Q: The target is an FeS cluster biogenesis domain-containing protein from Nitrospirota.

Target sequence: MNTPDTTTPAPVVTLSESAVKEVKRLINVQGMTEGGLRLGVKGGGCSGLSYTINFDDKIGQYDAVYDIEGIKVIVDAKSAIYLQGTQLDFQKDLMGGQFKFVNPNANKTCGCGESFSA

Starting nanobody, numbered sequentially along the chain: DVQLVESGGGSVQAGGSLRLSCAASGKTLRLAIMGWFRQAPGKEREGVAAGSRYYGNRYYADSVKGRFTVSLDNAENTVYLQMNSLKPEDTALYYCAASTEIIIGRIGDDDMDYWGQGTQVTVSS

The two are predicted to dock like this:
Amino acid sequence: MNTPDTTTPAPVVTLSESAVKEVKRLINVQGMTEGGLRLGVKGGGCSGLSYTINFDDKIGQYDAVYDIEGIKVIVDAKSAIYLQGTQLDFQKDLMGGQFKFVNPNANKTCGCGESFSA
Amino acid sequence: DVQLVESGGGSVQAGGSLRLSCAASGKTLRLAIMGWFRQAPGKEREGVAAGSRYYGNRYYADSVKGRFTVSLDNAENTVYLQMNSLKPEDTALYYCAASTEIIIGRIGDDDMDYWGQGTQVTVSS
């Protein structure tokens, strides 16, 4: 009887079923066979945080890499701090859809500079 | 590895219309957002309009809603800005911009990976 190894760390971020489906669709549309889903956070201070989703074939020395439902998910060390405990979701609507990070503790933005909401 | 080339700028009387075009070339398959920024003399560059290449989402600055329309032709890798009911306040250098990232939250000029050279729009009263 094999004893399972219980030291495997949980991913800092999770993906909903709908997000998994949409990520796989986008990977296929872009023709990627190697690489993964990079999740990141940029901004801060008065402007608030913006989440980023990119398809990336490069893994740096300080990246955390997870296998989530067959998707290679890549998070750099700085972004991991902000993404801890969040879930990537995809919400389809009649006009298309959008990705969303569900994080109840980090949703404030402010209007520094010129921009528009995504 | 992506080049953006704007066209369609010029001079027009207030109340008039112009249509800007921006063609992308190079490694365009991964562009996720294309859009328009503008900079008037003595002002910071501001976002005008943008569209998702993956979804039907379109975004507008409050100052242009109802007057400007952004559209995308993904087959031609081109983004357009139809500008109607132009005002002297719309006078600016208009830049095409694009990003490879899907961005959730505020989209600003520091989020764009590629920029065009700009095309001048002048609206006389």
């Amino acid at each position: 009887m094999n004893t399972p190894d219980t030291t495997t760390p949980a991913p800092v971020v999770t993906l909903s079923e709908s997000a998994v489906k949409e990520v796989k669709r986008l990977i296929n549309v872009q023709g990627m066979t190697e690489g993964g889903l990079r999740l990141g956070v940029k901004g801060g201070g008065c402007s608030g945080l913006s989440y980023t989703i990119n398809f990336d074939d490069k893994i740096g020395q300080y990246d955390a890499v997870y296998d989530i439902e067959g998707i290679k998910v890549i998070v750099d060390a700085k972004s991991a701090i902000y993404l801890q405990g969040t879930q990537l979701d995809f919400q389809k609507d009649l006009m298309g859809g959008q990705f969303k990070f569900v994080n109840p503790n980090a949703n404030k933005t402010c209007g520094c500079g010129e921009s528009f909401s995504a | 590895d992506v080049q953006l080339v704007e066209s369609g700028g010029g001079s027009v009387q207030a109340g008039g219309s112009l249509r800007l075009s921006c063609a992308a070339s190079g490694k365009t398959l991964r562009l996720a957002i294309m859009g328009w920024f503008r900079q008037a003399p003595g002002k910071e560059r501001e976002g005008v309009a943008a569209g998702s290449r993956y979804y039907g989402n379109r975004y507008y600055a409050d100052s242009v809603k109802g007057r400007f329309t952004v559209s995308l032709d993904n087959a031609e890798n081109t983004v357009y800005l139809q500008m109607n009911s132009l005002k002297p306040e719309d006078t600016a250098l208009y830049y095409c911009a694009a990003s490879t990232e899907i961005i959730i939250g505020r989209i600003g000029d520091d989020d764009m990976d590629y920029w065009g050279q700009g095309t001048q729009v002048t609206v006389s009263s």

A: All structures and binding changes here are computed predictions, not experimental observations.

Q: What happens when the binder's Leu29 goes to Tyr in CDR1, with Ile102 to Asn and Ile107 to Trp in CDR3?

A: The variant ranks far lower and docks differently. Tyr29 finds the target's Met32, Phe55 and Asp57, but Asn102 loses the backbone hydrogen bond to target Ile53 and the packing against Ile53 and Phe99. Trp107 leaves target Phe116. No single change can be blamed.

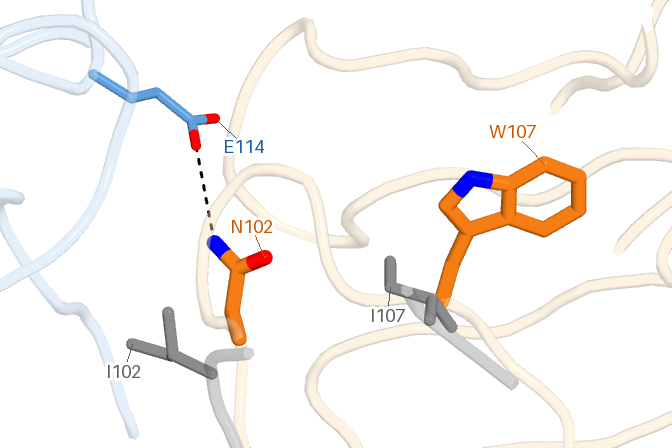
Ile102 to Asn and Ile107 to Trp near target Glu114, with the old binder laid onto the new pose (old side chains gray, new orange, target blue). Throughout, dashed lines are the polar contacts of just the one model drawn; only those that persist from model to model count as bonds in the text.

Q: What about Asn57 to Gln in CDR2?

A: It ranks higher and becomes the working design. Asn57 only grazes the target's loop residue Gly97, whereas Gln57 hydrogen-bonds to its backbone. The extra methylene probably brings the amide within reach.

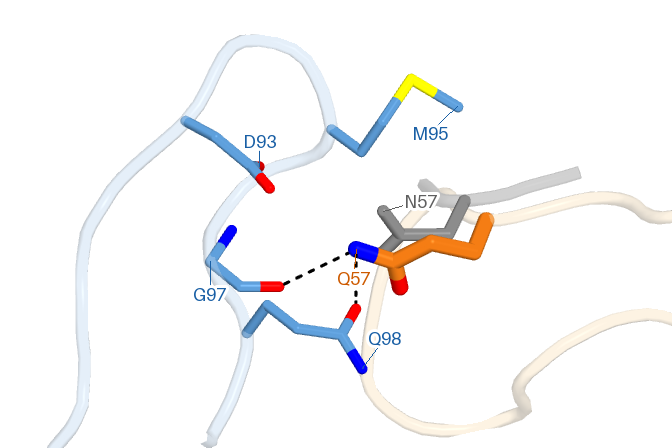
Asn57 to Gln beside target Asp93, Met95, Gly97 and Gln98.

Q: And Tyr59 to Phe, also in CDR2?

A: The predicted effect is neutral, so the working design stays. Tyr59 rests against target Phe116, while Phe59 has no lasting contact, suggesting that this interaction contributes little.

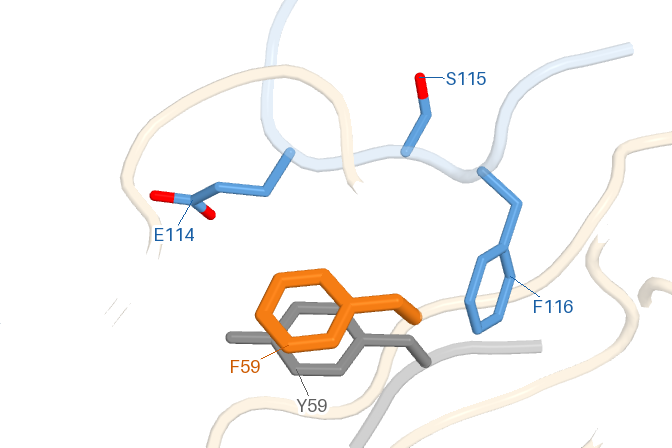
Tyr59 to Phe with target Glu114, Ser115 and Phe116.

Q: How does Tyr54 to Met fare in that loop?

A: It is inferior by the score. Met54 still touches Leu26 on the target's helix but loses the hydrogen bond to Gln30. New contacts from binder Arg30 and Arg106 do not compensate. Tyrosine probably suits this spot by offering both a ring and a hydroxyl.

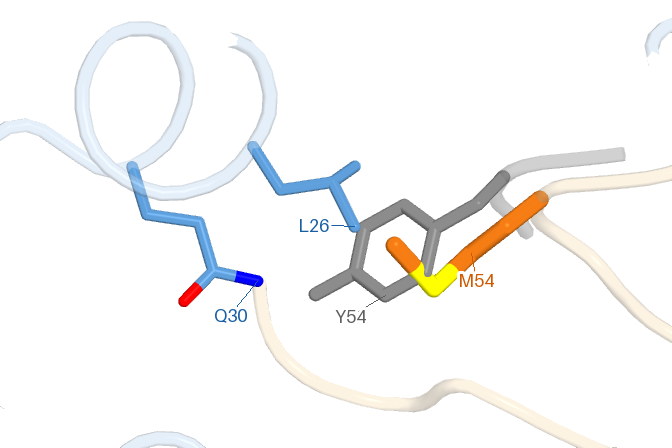
Tyr54 to Met facing target Leu26 and Gln30.

Q: Suppose Leu29 to His, Gly56 to Met and Ile104 to Ala come together?

A: The predicted effect is strongly negative, and the pose shifts. His29 remains peripheral, and Met56 adds packing against target Met95. In CDR3, Ala104 loses the backbone bond to target Tyr51 and the contacts with Tyr51, Phe99, Phe101 and Glu114. Removing bulk from that aromatic patch is a plausible cause, though it is not isolated.

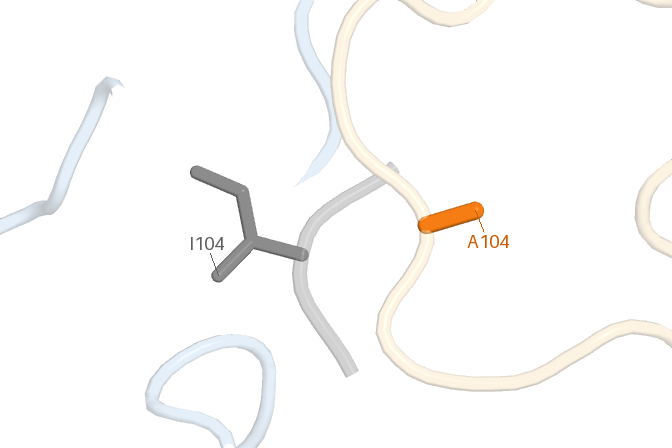
Ile104 to Ala, with the old binder laid onto the new pose and no target residue close enough to draw.

Q: What of Tyr55 to Arg and Gly56 to Trp, plus Thr100 to Arg in CDR3?

A: This ranks far lower, with no reliable docking from which to read new contacts. In the working design, Tyr55 hydrogen-bonds to target Glu22 and nestles against Phe90, Gly97 and Phe99, while Gly56 bonds to Met95's backbone and Thr100 makes little contact. Charge and bulk may disrupt that fit.

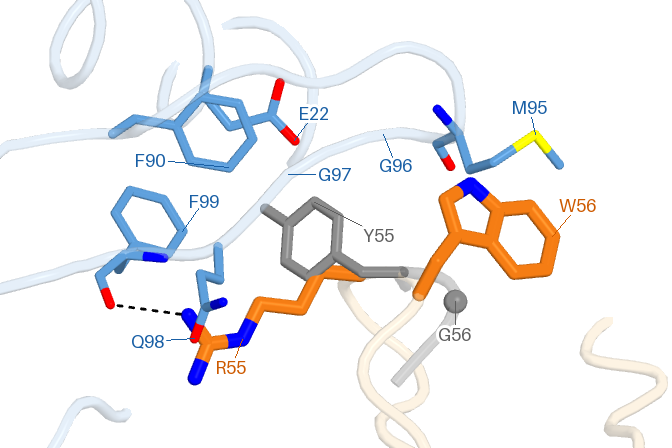
Tyr55 to Arg and Gly56 to Trp amid target Glu22, Phe90, Met95, Gly97 and Phe99.

Q: What does Ile102 to Val do alone?

A: It is far inferior by the score, and the model cannot place the binder with confidence. Ile102 pairs with the backbone of target Ile53 and fits against Ile53 and Phe99. Valine is just one carbon smaller, so the fit may be exacting.

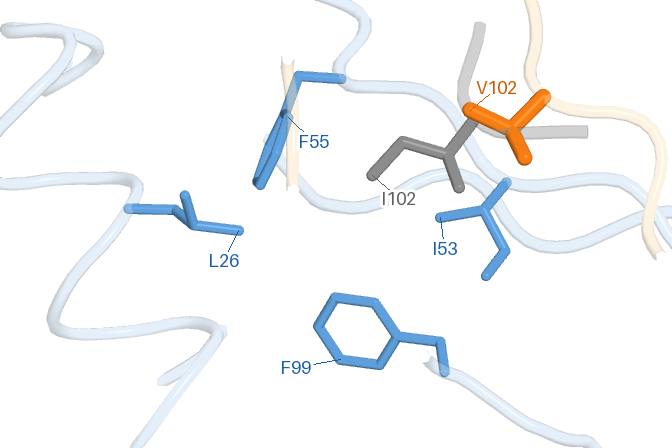
Ile102 to Val among target Leu26, Ile53, Phe55 and Phe99.

Q: How about Arg53 to Val in CDR2, with Ser99 to Thr and Arg106 to His in CDR3?

A: The predicted effect is positive, and all three enter the working design. Binder positions 53 and 99 have no stable target contact before or after, and His106 keeps the backbone bond to target Ser50. Binder Arg30 gains contacts with the target's Gln30 and Phe55, but the changed residues' own contacts do not explain the improvement.

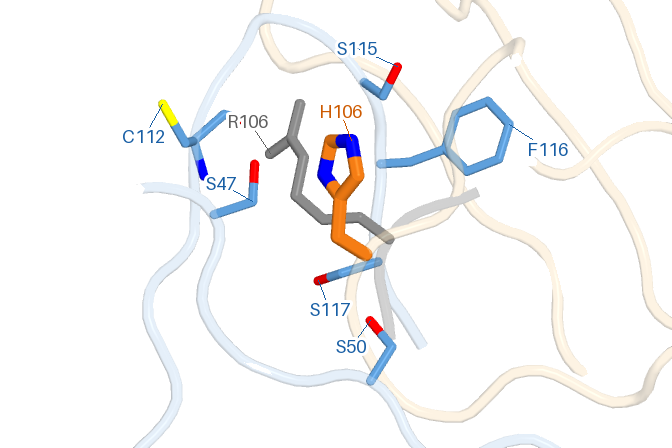
Arg106 to His near target Ser47, Ser50, Cys112 and Phe116.

Q: And returning His106 to Arg?

A: The rank is essentially unchanged, and His106 stays. Both residues bond to target Ser50 through their backbone, so the side chain seems secondary. The preceding gain probably owes more to the other two changes.

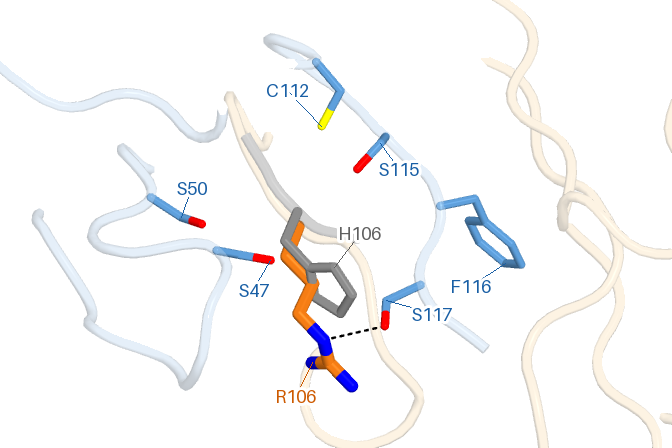
His106 to Arg near target Ser47, Ser50, Cys112 and Phe116.

Q: What follows from Gly56 to Ala, Ile103 to Val and Ile104 to Val?

A: The variant ranks far lower, with a shifted pose. Ala56 keeps the bond to target Met95, and Val103 now meets Ile53. Val104 loses the bond to target Tyr51 and the packing against Phe99 and Phe101, while binder His106 leaves Ser50. The shorter CDR3 side chains may unseat the loop.

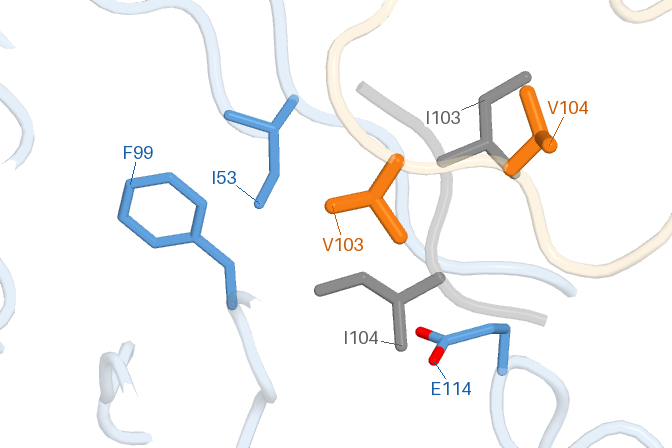
Ile103 to Val and Ile104 to Val with target Ile53, Phe99 and Glu114, the old binder laid onto the new pose.

Q: And Ile103 to Thr by itself?

A: The predicted effect is strongly negative. Ile103 only brushes the target strand from Ser50 to Thr52, and Thr103 scarcely reaches Phe99. Yet the pose shifts, and binder Arg30, Tyr55 and Glu101 each lose a contact. Isoleucine may help shape CDR3, a role its sparse target contacts would not reveal.

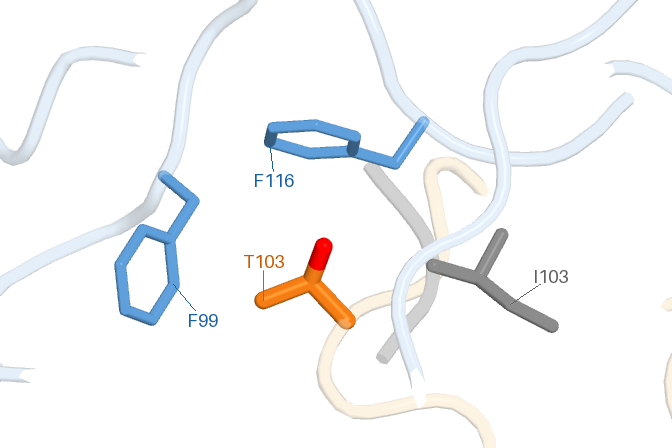
Ile103 to Thr with target Phe99 and Phe116, the old binder laid onto the new pose.

Q: What about Ile102 to Trp?

A: It ranks lower. Trp102 keeps its bond and packing with target Ile53 and reaches Leu26 and Phe55, but leaves Phe99. Binder Tyr54 also loses its bond to target Gln30. Since valine fares poorly too, this site seems to favor isoleucine's particular shape.

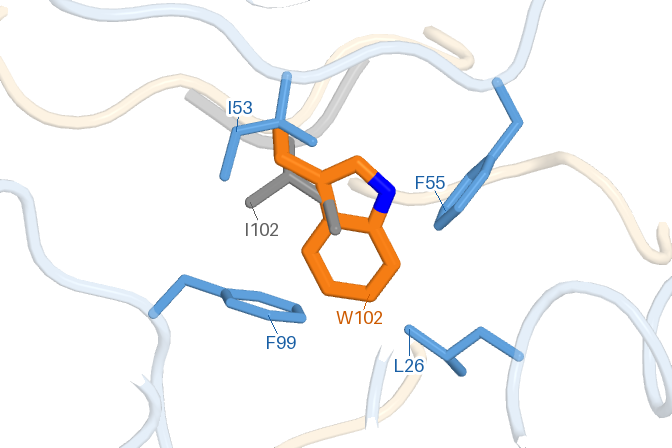
Ile102 to Trp among target Leu26, Ile53, Phe55 and Phe99.

Q: In CDR1, what does Arg30 to Tyr do?

A: The score is about level, so Arg30 stays. Both side chains lie against target Gln30, and tyrosine trades a hydrogen bond to Phe55's backbone for one to Gln30's. The two arrangements appear comparable.

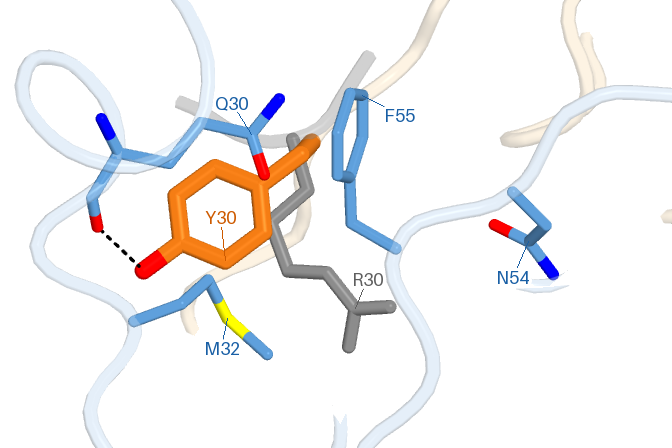
Arg30 to Tyr beside target Gln30, Met32, Asn54 and Phe55.

Q: And Asp111 to Glu in CDR3?

A: The variant is inferior by the score. Asp111 forms a salt bridge with target Lys42, whereas Glu111 only skims Lys42 and Ser50. The charge is the same, so the longer side chain may simply sit less well.

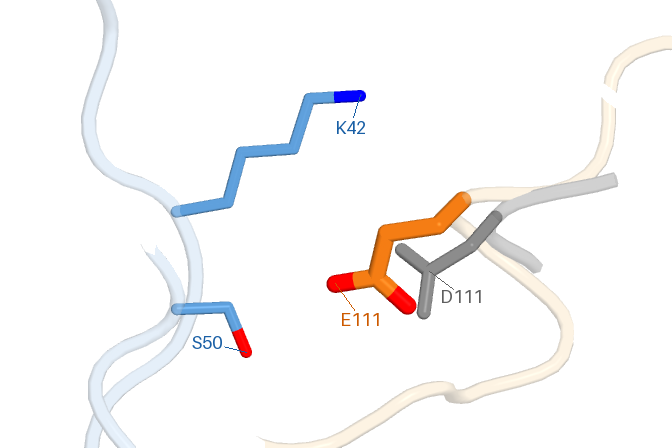
Asp111 to Glu near target Lys42 and Ser50.

Q: What if Gly56 to Ala, Tyr59 to Gln and Asp111 to Asn are combined?

A: There is little predicted effect, and none is kept. Ala56 touches target Met95 without the backbone bond, Gln59 retains Phe116 but not Ser117, and Asn111 gives up the Lys42 salt bridge. That bridge therefore looks dispensable here, and glutamate's penalty may reflect its length, although the combined changes could offset one another.

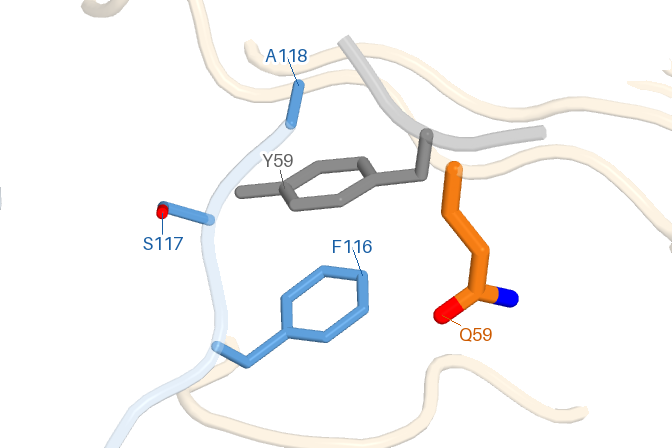
Tyr59 to Gln beside target Phe116, Ser117 and Ala118.

Q: How does Glu101 to Gln in CDR3 compare?

A: It ranks higher and joins the working design. Gln101 stays against target Asn54 but loses the Thr52 contact and the Lys42 salt bridge, while binder His106 gains a backbone bond to Lys42. With binder Asp111 already pairing with that lysine, a second acid may be unnecessary.

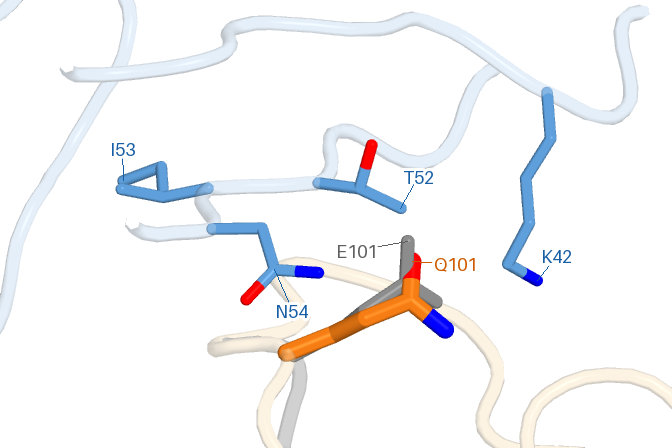
Glu101 to Gln with target Lys42, Thr52, Ile53 and Asn54.

Q: Which design is best overall?

A: The one carrying Arg53 to Val, Asn57 to Gln, Ser99 to Thr, Glu101 to Gln and Arg106 to His. It ranks far higher than the start, with a confidently predicted interface.

Final sequence: DVQLVESGGGSVQAGGSLRLSCAASGKTLRLAIMGWFRQAPGKEREGVAAGSVYYGQRYYADSVKGRFTVSLDNAENTVYLQMNSLKPEDTALYYCAATTQIIIGHIGDDDMDYWGQGTQVTVSS

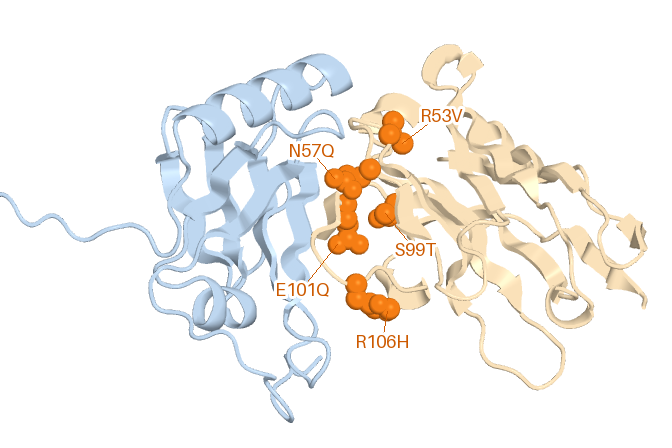
The final complex, target pale blue and binder pale orange, with changed side chains as orange spheres.

Q: What does this target want from a binder?

A: The predictions favor a CDR3 that pairs backbone to backbone with the target's Tyr51 and Ile53, placing binder Ile102 and Ile104 against the hydrophobic surface around target Phe99, with Ile103 between them. In CDR2, they favor Tyr54 against the target's Leu26 and Gln30, and Tyr55 by Glu22 and Phe90, though Tyr55 is never changed alone. Gln is preferred at binder positions 57 and 101, although Gln57's bond is not evident in the final model. Binder positions 30, 59 and 106 appear tolerant. The predictions argue against shrinking the isoleucines at 102 to 104 or making them polar, against tryptophan at 102, and against lengthening Asp111.